# Mutating a minibinder against an SRPBCC domain-containing protein

The target is an SRPBCC domain-containing protein from Actinomycetes.

Target sequence: MPARTADDIVREIDIDASPETVFEFFVDAEKLTRWLAVEATLDPHPGGACIQVHEGPDRGQGPYHMHGTFVEVDPPTRVVFTWGFTNEEIGVPPGSSVVEVTLLPVGSGTRVRLVHRDLPADAVDGHSRGWTTMLDRLTRAVTAAGT

Starting binder: MSAEEARRLRLFLAELAAAEGGVRKYLPRLRRDFSGMPPGERRRLRAYIAGYARYVRQLLPKAEAALRRFPDDRTLRAYYRYHREVYEVLARLA

Modelled complex:
């Protein structure tokens, strides 16, 4: 049964790096901290911990504690993890929403498709803007590593 | 214990520690402020608490399985007891 998807966040970007290279930036804690988090504790297996610390956009905000669980880890093409914050003010309970990442080879590069579903309606706009910013950071981090 | 088992236990203990830290921050406020809140704010907080309770509930079977494998680990036992108490409190508030 398909869920109602009007509030899903969907983003696609193309990165000039192989799917294997891009994949590591979602499952390796050190690489994830180059673009998404300031700290990460990752056990990239189904059921494994996906714990991240994010900084706030302004001084005095944060840290924000993202707590989720890996659902799918299928290198190099797909990773799925749950998402939410122990910071009540964000309004997304730990593990309560889902981030799906699919990596498709395009020539020698990768098309990254990110879908963030099951967010409370009030959290969609902020997360949508956040993902635009973070995916730009991902692109820069991956291409810097590829030199 | 194998090296891989030790690594997985360390990652799970980190998961439990992180979950405890979050709950310690919010639980006293939830217990004290909930009933006096405007209805719209209470509804949003109740939905958040229900989601958090489901998250904590998912940790309990994993901790129980870990305790069966490593029954002498005092840190794991302490975290299990704490999260069990936390779940009971959150479930009553939701």
């Amino acid at each position: 049964m398909p869920a109602r998807t009007a509030d899903d966040i969907v983003r696609e970007i193309d990165i000039d790096a192989s799917p294997e290279t891009v994949f590591e930036f979602f499952v390796d804690a050190e690489k994830l901290t180059r673009w998404l988090a300031v700290e990460a504790t990752l056990d990239p297996h189904p059921g494994g911990a996906c714990i991240q610390v994010h900084e706030g956009p302004d001084r005095g905000q944060g840290p924000y504690h993202m707590h989720g669980t890996f659902v799918e880890v299928d290198p190099p093409t797909r990773v799925v993890f749950t998402w939410g914050f122990t910071n009540e003010e964000i309004g997304v309970p730990p593990g309560s929403s889902v981030v799906e990442v699919t990596l498709l080879p395009v020539g020698s590069g990768t098309r990254v498709r990110l879908v963030h579903r099951d967010l409370p309606a009030d959290a969609v706009d902020g997360h949508s803007r956040g993902w635009t910013t973070m995916l730009d950071r991902l692109t820069r981090a991956v291409t810097a590593a590829g030199t | 214990m194998s090296a891989e088992e030790a690594r997985r236990l360390r990652l799970f203990l980190a998961e439990l520690a992180a979950a405890e830290g979050g709950v310690r921050k919010y639980l006293p406020r939830l217990r004290r402020d909930f009933s006096g809140m405007p209805p719209g704010e209470r509804r949003r907080l109740r939905a958040y608490i229900a989601g958090y309770a489901r998250y904590v509930r998912q940790l309990l079977p994993k901790a129980e399985a870990a305790l069966r494998r490593f029954p002498d680990d005092r840190t794991l036992r302490a975290y299990y007891r704490y999260h069990r108490e936390v779940y009971e409190v959150l479930a009553r508030l939701a």

Every structure and outcome here is a computed prediction, and none has been measured at the bench.

## 1. Y26W and Y52R

Binder Tyr26 hydrogen-bonds to the target's Glu89 and the backbone of Glu88, while binder Tyr52 rests against target Thr86 and Pro94. With both mutated, predicted binding goes down sharply.

No reliable binding mode emerges. Losing either tyrosine's interactions could be responsible, so the starting binder remains the parent sequence, the best design so far on which each variant is built.

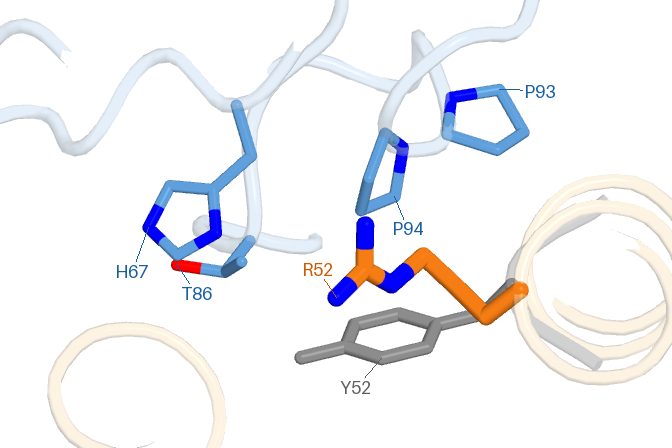
Y52R overlaid on the parent pose, with the old side chain gray, the new one orange, and target His67, Thr86, Pro93 and Pro94 blue. These views use one predicted model apiece and draw its polar contacts as dashes; some don't hold up in repeat predictions, and the text doesn't count them.

## 2. E15Q and A18L

In the binder's first helix, Glu15 lies against target Ile51 and Ala18 has no steady partner. The computed verdict is a gain.

Binder Gln15 touches target Ala49 and Ile51 and hydrogen-bonds to the Gly68 backbone, plausibly because an amide can donate where a carboxylate cannot. Binder Leu18 adds hydrophobic contact with Ile51, and binder Arg8 now reaches target His45. Either mutation could be doing the work, and both enter the parent sequence.

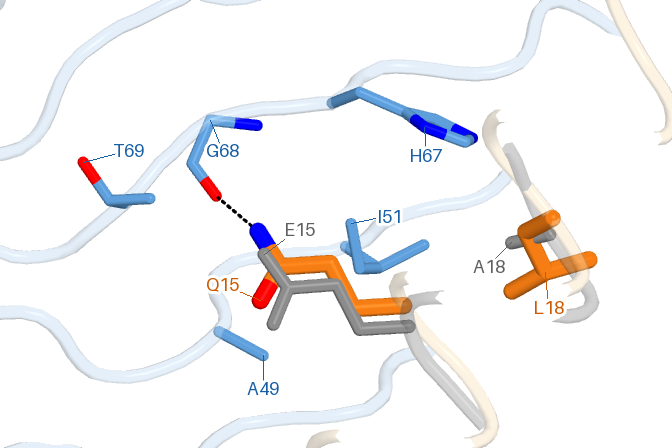
E15Q and A18L beside target Ala49, Ile51 and Gly68.

## 3. R44E and Y48R

In the binder's second helix, Arg44 only grazes target Asp122. Binder Tyr48 hydrogen-bonds to the target backbone at Phe85 and Thr86 and nestles against Glu88 and the loop from Gly91 to Pro94. This variant is one to drop, as it is predicted to bind far worse.

The binder cannot be placed with confidence. I suspect Y48R, since flexible arginine is a poor substitute for a closely fitted ring, but R44E may contribute.

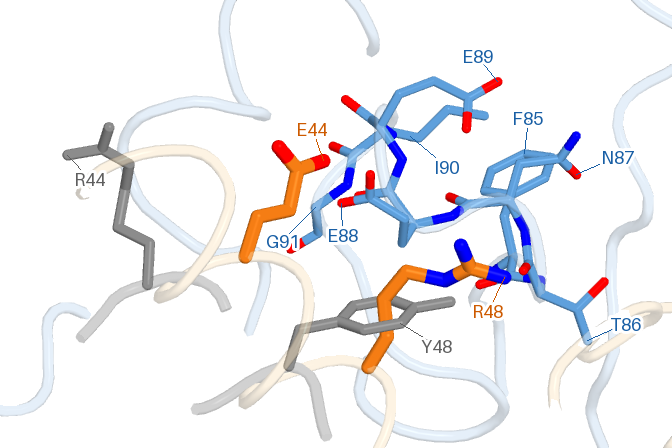
Y48R and R44E overlaid on the parent pose, near target Phe85 through Gly91.

## 4. R29F and Y55K

Binder Arg29 forms a salt bridge with target Glu88, and binder Tyr55 leans on target His67 and Pro94. Judged against the parent sequence, the pair greatly diminishes modelled binding.

There is no dependable complex to inspect. Phenylalanine cannot make a salt bridge and lysine lacks tyrosine's flat face, so both are plausible causes.

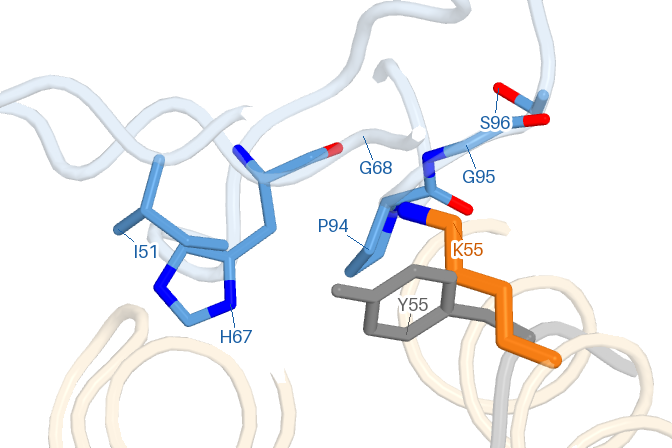
Y55K overlaid on the parent pose, near target His67, Gly68, Pro94 and Gly95.

## 5. R8E and Q15E

Binder Arg8 makes a salt bridge to target Asp43 and touches His45, while binder Gln15 bonds to the target's Gly68 backbone. Putting glutamate at both positions makes predicted binding much weaker.

Binder Glu8 holds no steady contact, probably because Asp43 repels it. Binder Glu15 still touches target Ala49 and Ile51 but loses the hydrogen bond. New contacts from binder Leu30 to target Glu88 and from binder Tyr55 to target His67 (a hydrogen bond) do not compensate.

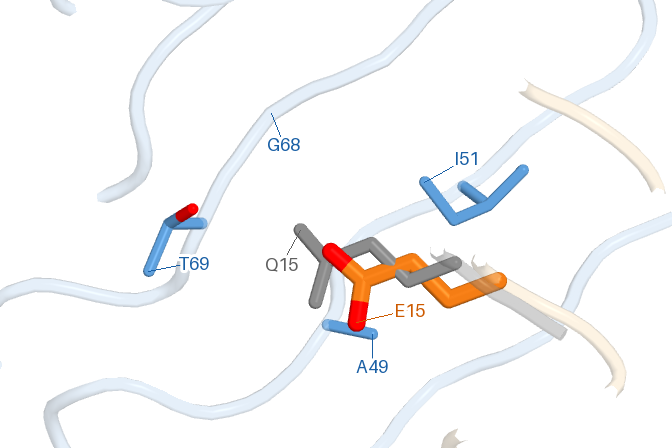
Q15E beside target Ala49, Ile51, Gly68 and Thr69.

## 6. Y52R and Y55T

Both binder tyrosines touch target Pro94, with Tyr52 also meeting target Thr86 and Tyr55 meeting target His67. On replacing them, expected binding falls steeply.

The variant finds no convincing placement. Aromatic faces pack well against proline rings, and removing both likely leaves Pro94 poorly covered.

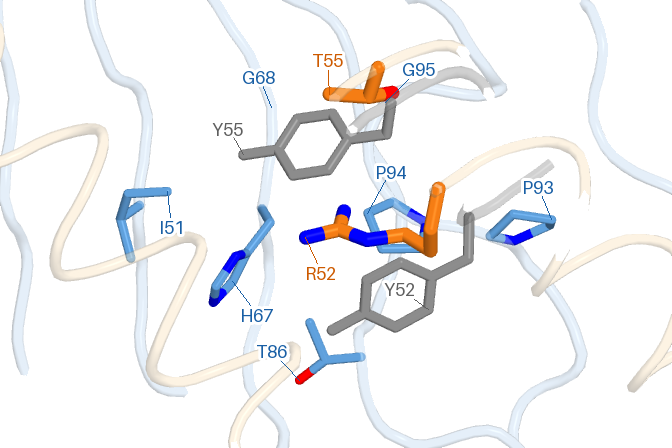
Y55T and Y52R overlaid on the parent pose, near target His67, Thr86 and Pro94.

## 7. R44H and L45I

Binder Arg44 and Leu45 only brush the target, at Asp122 and Glu88 respectively. The predicted verdict is a large loss.

No trustworthy pose results, and such faint contacts do not explain why. Beta-branched isoleucine might disturb the helix, or Arg44 might matter more than it appears to, but both are guesses.

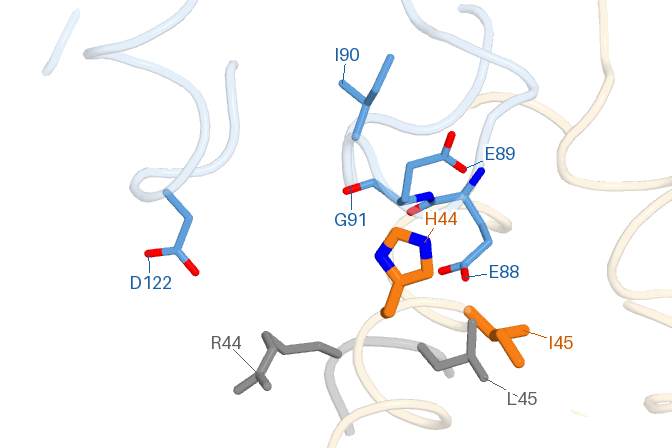
R44H and L45I overlaid on the parent pose, near target Glu88, Gly91 and Asp122.

## 8. L18N and R29Y

Binder Leu18 covers target Ile51, and binder Arg29 pairs with target Glu88. This variant gets dropped, with far poorer computed binding.

Its position on the target is uncertain. Polar asparagine is an unlikely partner for isoleucine, and tyrosine has no charge to offer Glu88. Both Arg29 replacements have fared badly, though each came with a second mutation.

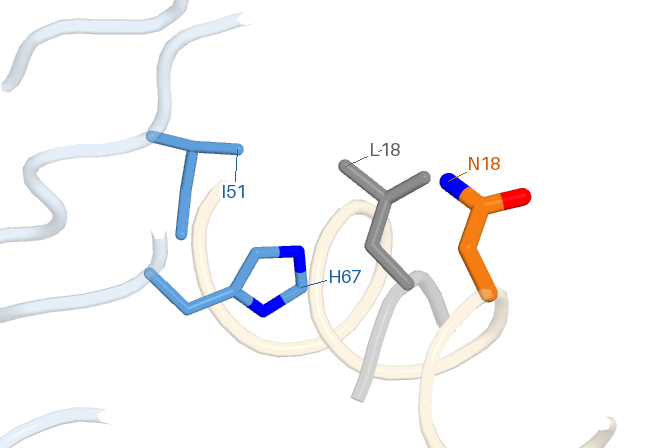
L18N overlaid on the parent pose, near target Ile51 and His67.

## 9. Q15N and Y26A

Binder Gln15 contacts target Ala49, Ile51 and Gly68, and in the current parent sequence Tyr26 sits against target Thr86 and Asn87. Relative to that parent, the mutations confer much weaker predicted binding.

No clear docking arrangement survives. Asparagine keeps the amide but may be too short to reach the Gly68 backbone, while alanine gives up the whole aromatic ring.

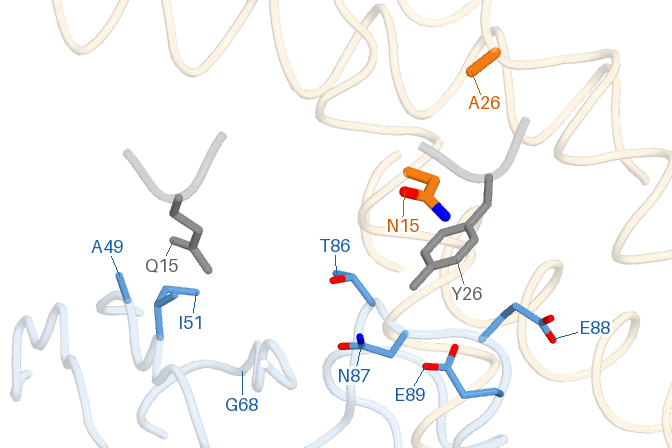
Q15N and Y26A overlaid on the parent pose, near target Ile51, Gly68, Thr86 and Asn87.

## 10. L18N and Y52R

Binder Leu18 rests on target Ile51, and binder Tyr52 on target Thr86 and Pro94. Changing the two together makes modelled binding far weaker.

The pose is again unreliable. Each mutation has already appeared in a losing variant, and combining them probably strips packing from both helices at once.

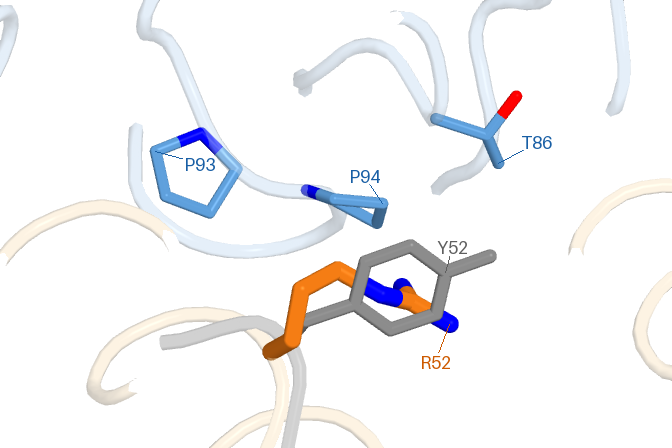
Y52R with target Thr86, Pro93 and Pro94.

## 11. G22E and L30W

In the binder's first helix, Gly22 scarcely reaches target Thr86 and Leu30 has no consistent contact. With this pair, predicted binding goes up.

Binder Glu22 packs against and hydrogen-bonds to target Thr86, and binder Trp30 does the same with target Glu88, although binder Tyr26 loses its Thr86 contact. The larger side chains seem to bridge gaps, and replacing glycine may also steady the helix. The credit cannot be divided, and both join the parent sequence.

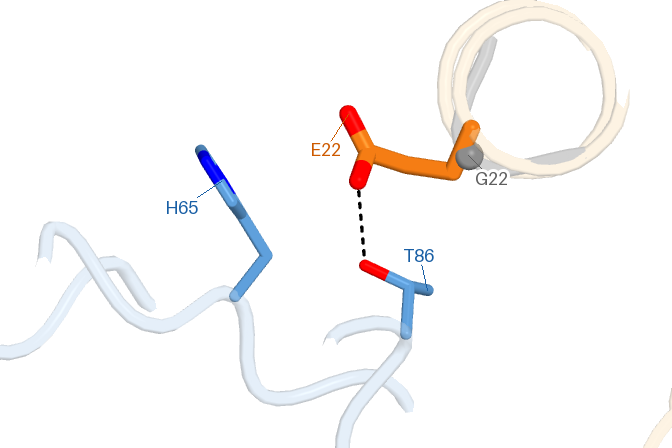
G22E beside target His65 and Thr86.

## 12. R8Q and Y48E

Binder Arg8 engages target Asp43 and His45, while binder Tyr48 holds the target's Phe85 and Thr86 backbone and the nearby loop. The verdict is a heavy loss in computed binding.

No credible complex forms. Glutamine cannot keep the salt bridge, and glutamate trades the ring and its hydroxyl donor for a negative charge near target Glu88. Either could be costly.

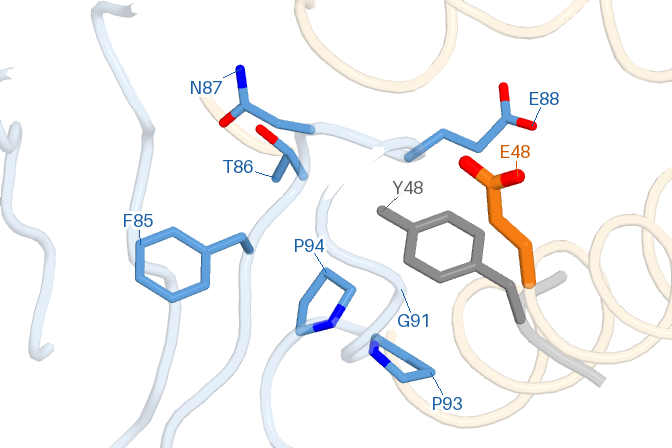
Y48E overlaid on the parent pose, near target Phe85, Thr86, Glu88 and Pro93.

## 13. Q15D and A47G

Binder Gln15 touches target Ala49 and Ile51 and bonds to Gly68, whereas binder Ala47 just skims target Pro93. The variant is discarded, since it is expected to bind much worse.

Binder Asp15 keeps only Ile51, binder Gly47 still skims Pro93, and binder Arg8 loses target His45. Aspartate is shorter and lacks the amide donor, which may explain the lost contacts, while glycine could loosen the second helix.

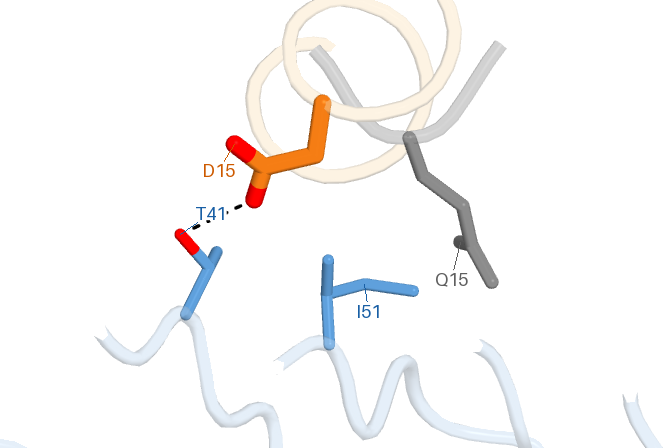
Q15D near target Thr41 and Ile51, with the parent binder overlaid on the new pose.

## 14. M1P and E41K

Neither Met1 at the binder's N-terminus nor Glu41 in its second helix has a steady target contact. Compared with the parent sequence, these mutations leave predicted binding about the same.

The new proline and lysine do not engage the target either, which probably explains why even a charge reversal matters so little. Neither is carried forward.

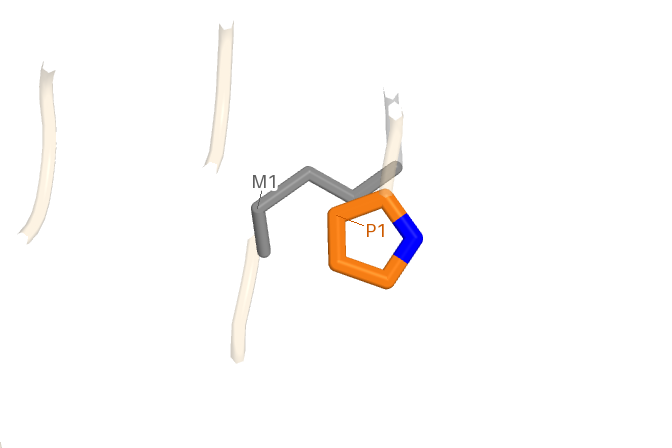
M1P, with no target residue close enough to draw.

## 15. E22Q and Y52R

Binder Glu22 hydrogen-bonds to target Thr86, and binder Tyr52 lies against target Thr86 and Pro94. These mutations make computed binding much weaker.

The binder has no well-defined placement. Every variant containing Y52R has done this badly, so it is the likelier cause, and we learn little about E22Q.

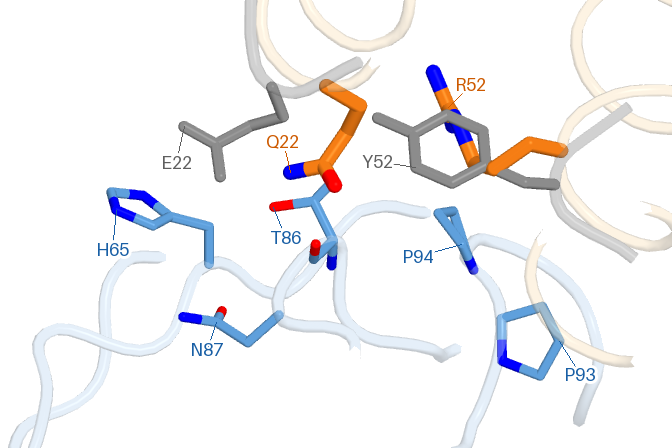
Y52R and E22Q overlaid on the parent pose, near target His65, Thr86 and Pro94.

## 16. A14R and Y52A

Binder Ala14 makes no lasting contact, while binder Tyr52 covers target Thr86 and Pro94. Here predicted binding goes down a long way.

No pose is convincing. Seeing this with alanine as well as arginine at position 52 suggests that the missing tyrosine matters more than the added charge, though A14R is not ruled out.

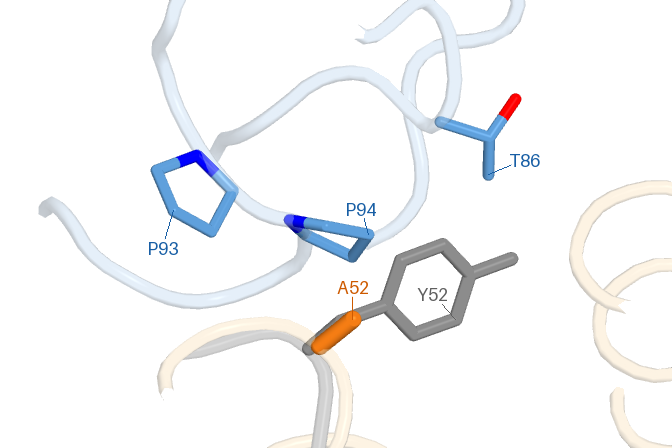
Y52A with target Thr86, Pro93 and Pro94.

## 17. A19L and A47R

Binder Ala19 and Ala47 make only glancing contact, with target His67 and Pro93 respectively. The modelled verdict is a gain.

Binder Leu19 now packs against His67, while binder Arg47 still hardly meets Pro93. Binder Leu18 firms up its contact with target Ile51 and binder Glu22 picks up target His65, but binder Gln15 loses its bond to target Gly68. The contacts point to leucine filling a gap, although A19L is not tested alone. Both mutations are kept.

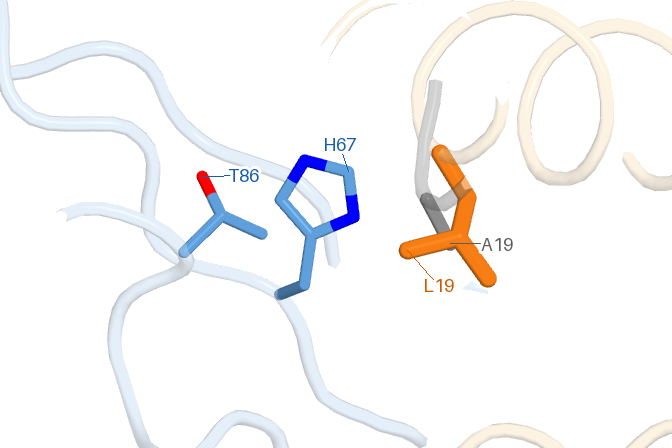
A19L beside target His67 and Thr86.

## The resulting design

Variant 17 is the best overall, carrying E15Q, A18L, A19L, G22E, L30W and A47R. It is predicted to bind far better than the starting binder, with a confidently modelled interface.

Final sequence: MSAEEARRLRLFLAQLALLEGEVRKYLPRWRRDFSGMPPGERRRLRRYIAGYARYVRQLLPKAEAALRRFPDDRTLRAYYRYHREVYEVLARLA

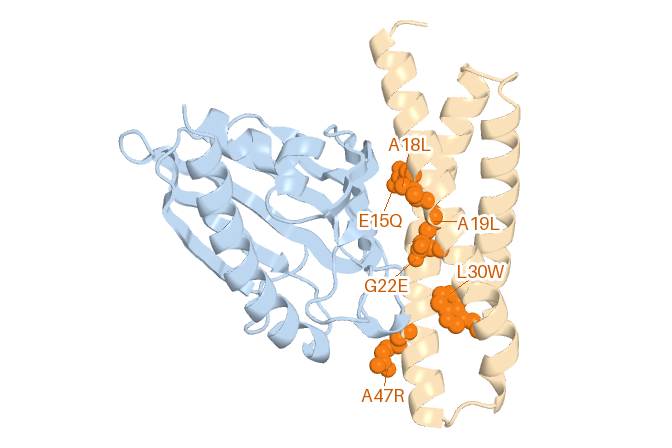
The whole final complex, with the target pale blue, the binder pale orange and side chains that differ from the start as orange spheres.

## What this target wants from a binder

The predictions favor keeping binder Tyr48, Tyr52 and Tyr55 against the target loops around Thr86 and Pro94, with Tyr48 also bonding to backbone. They likewise favor arginine at binder positions 8 and 29, opposite target Asp43 and Glu88.

Along the first helix, they favor larger side chains where the original ones fall short: leucines at 18 and 19 for target Ile51 and His67, glutamate at 22 for target Thr86, and tryptophan at 30 for target Glu88. Glutamine looks best among the residues tried at binder position 15, although its backbone hydrogen bond appears dispensable.

The predictions argue against swapping interface tyrosines for charged or small residues, placing acids at binder positions 8 or 15, and assuming that the binder's lightly engaged Arg44 and Leu45 are free to change. Since all the mutations come in pairs, each single-position preference remains an inference.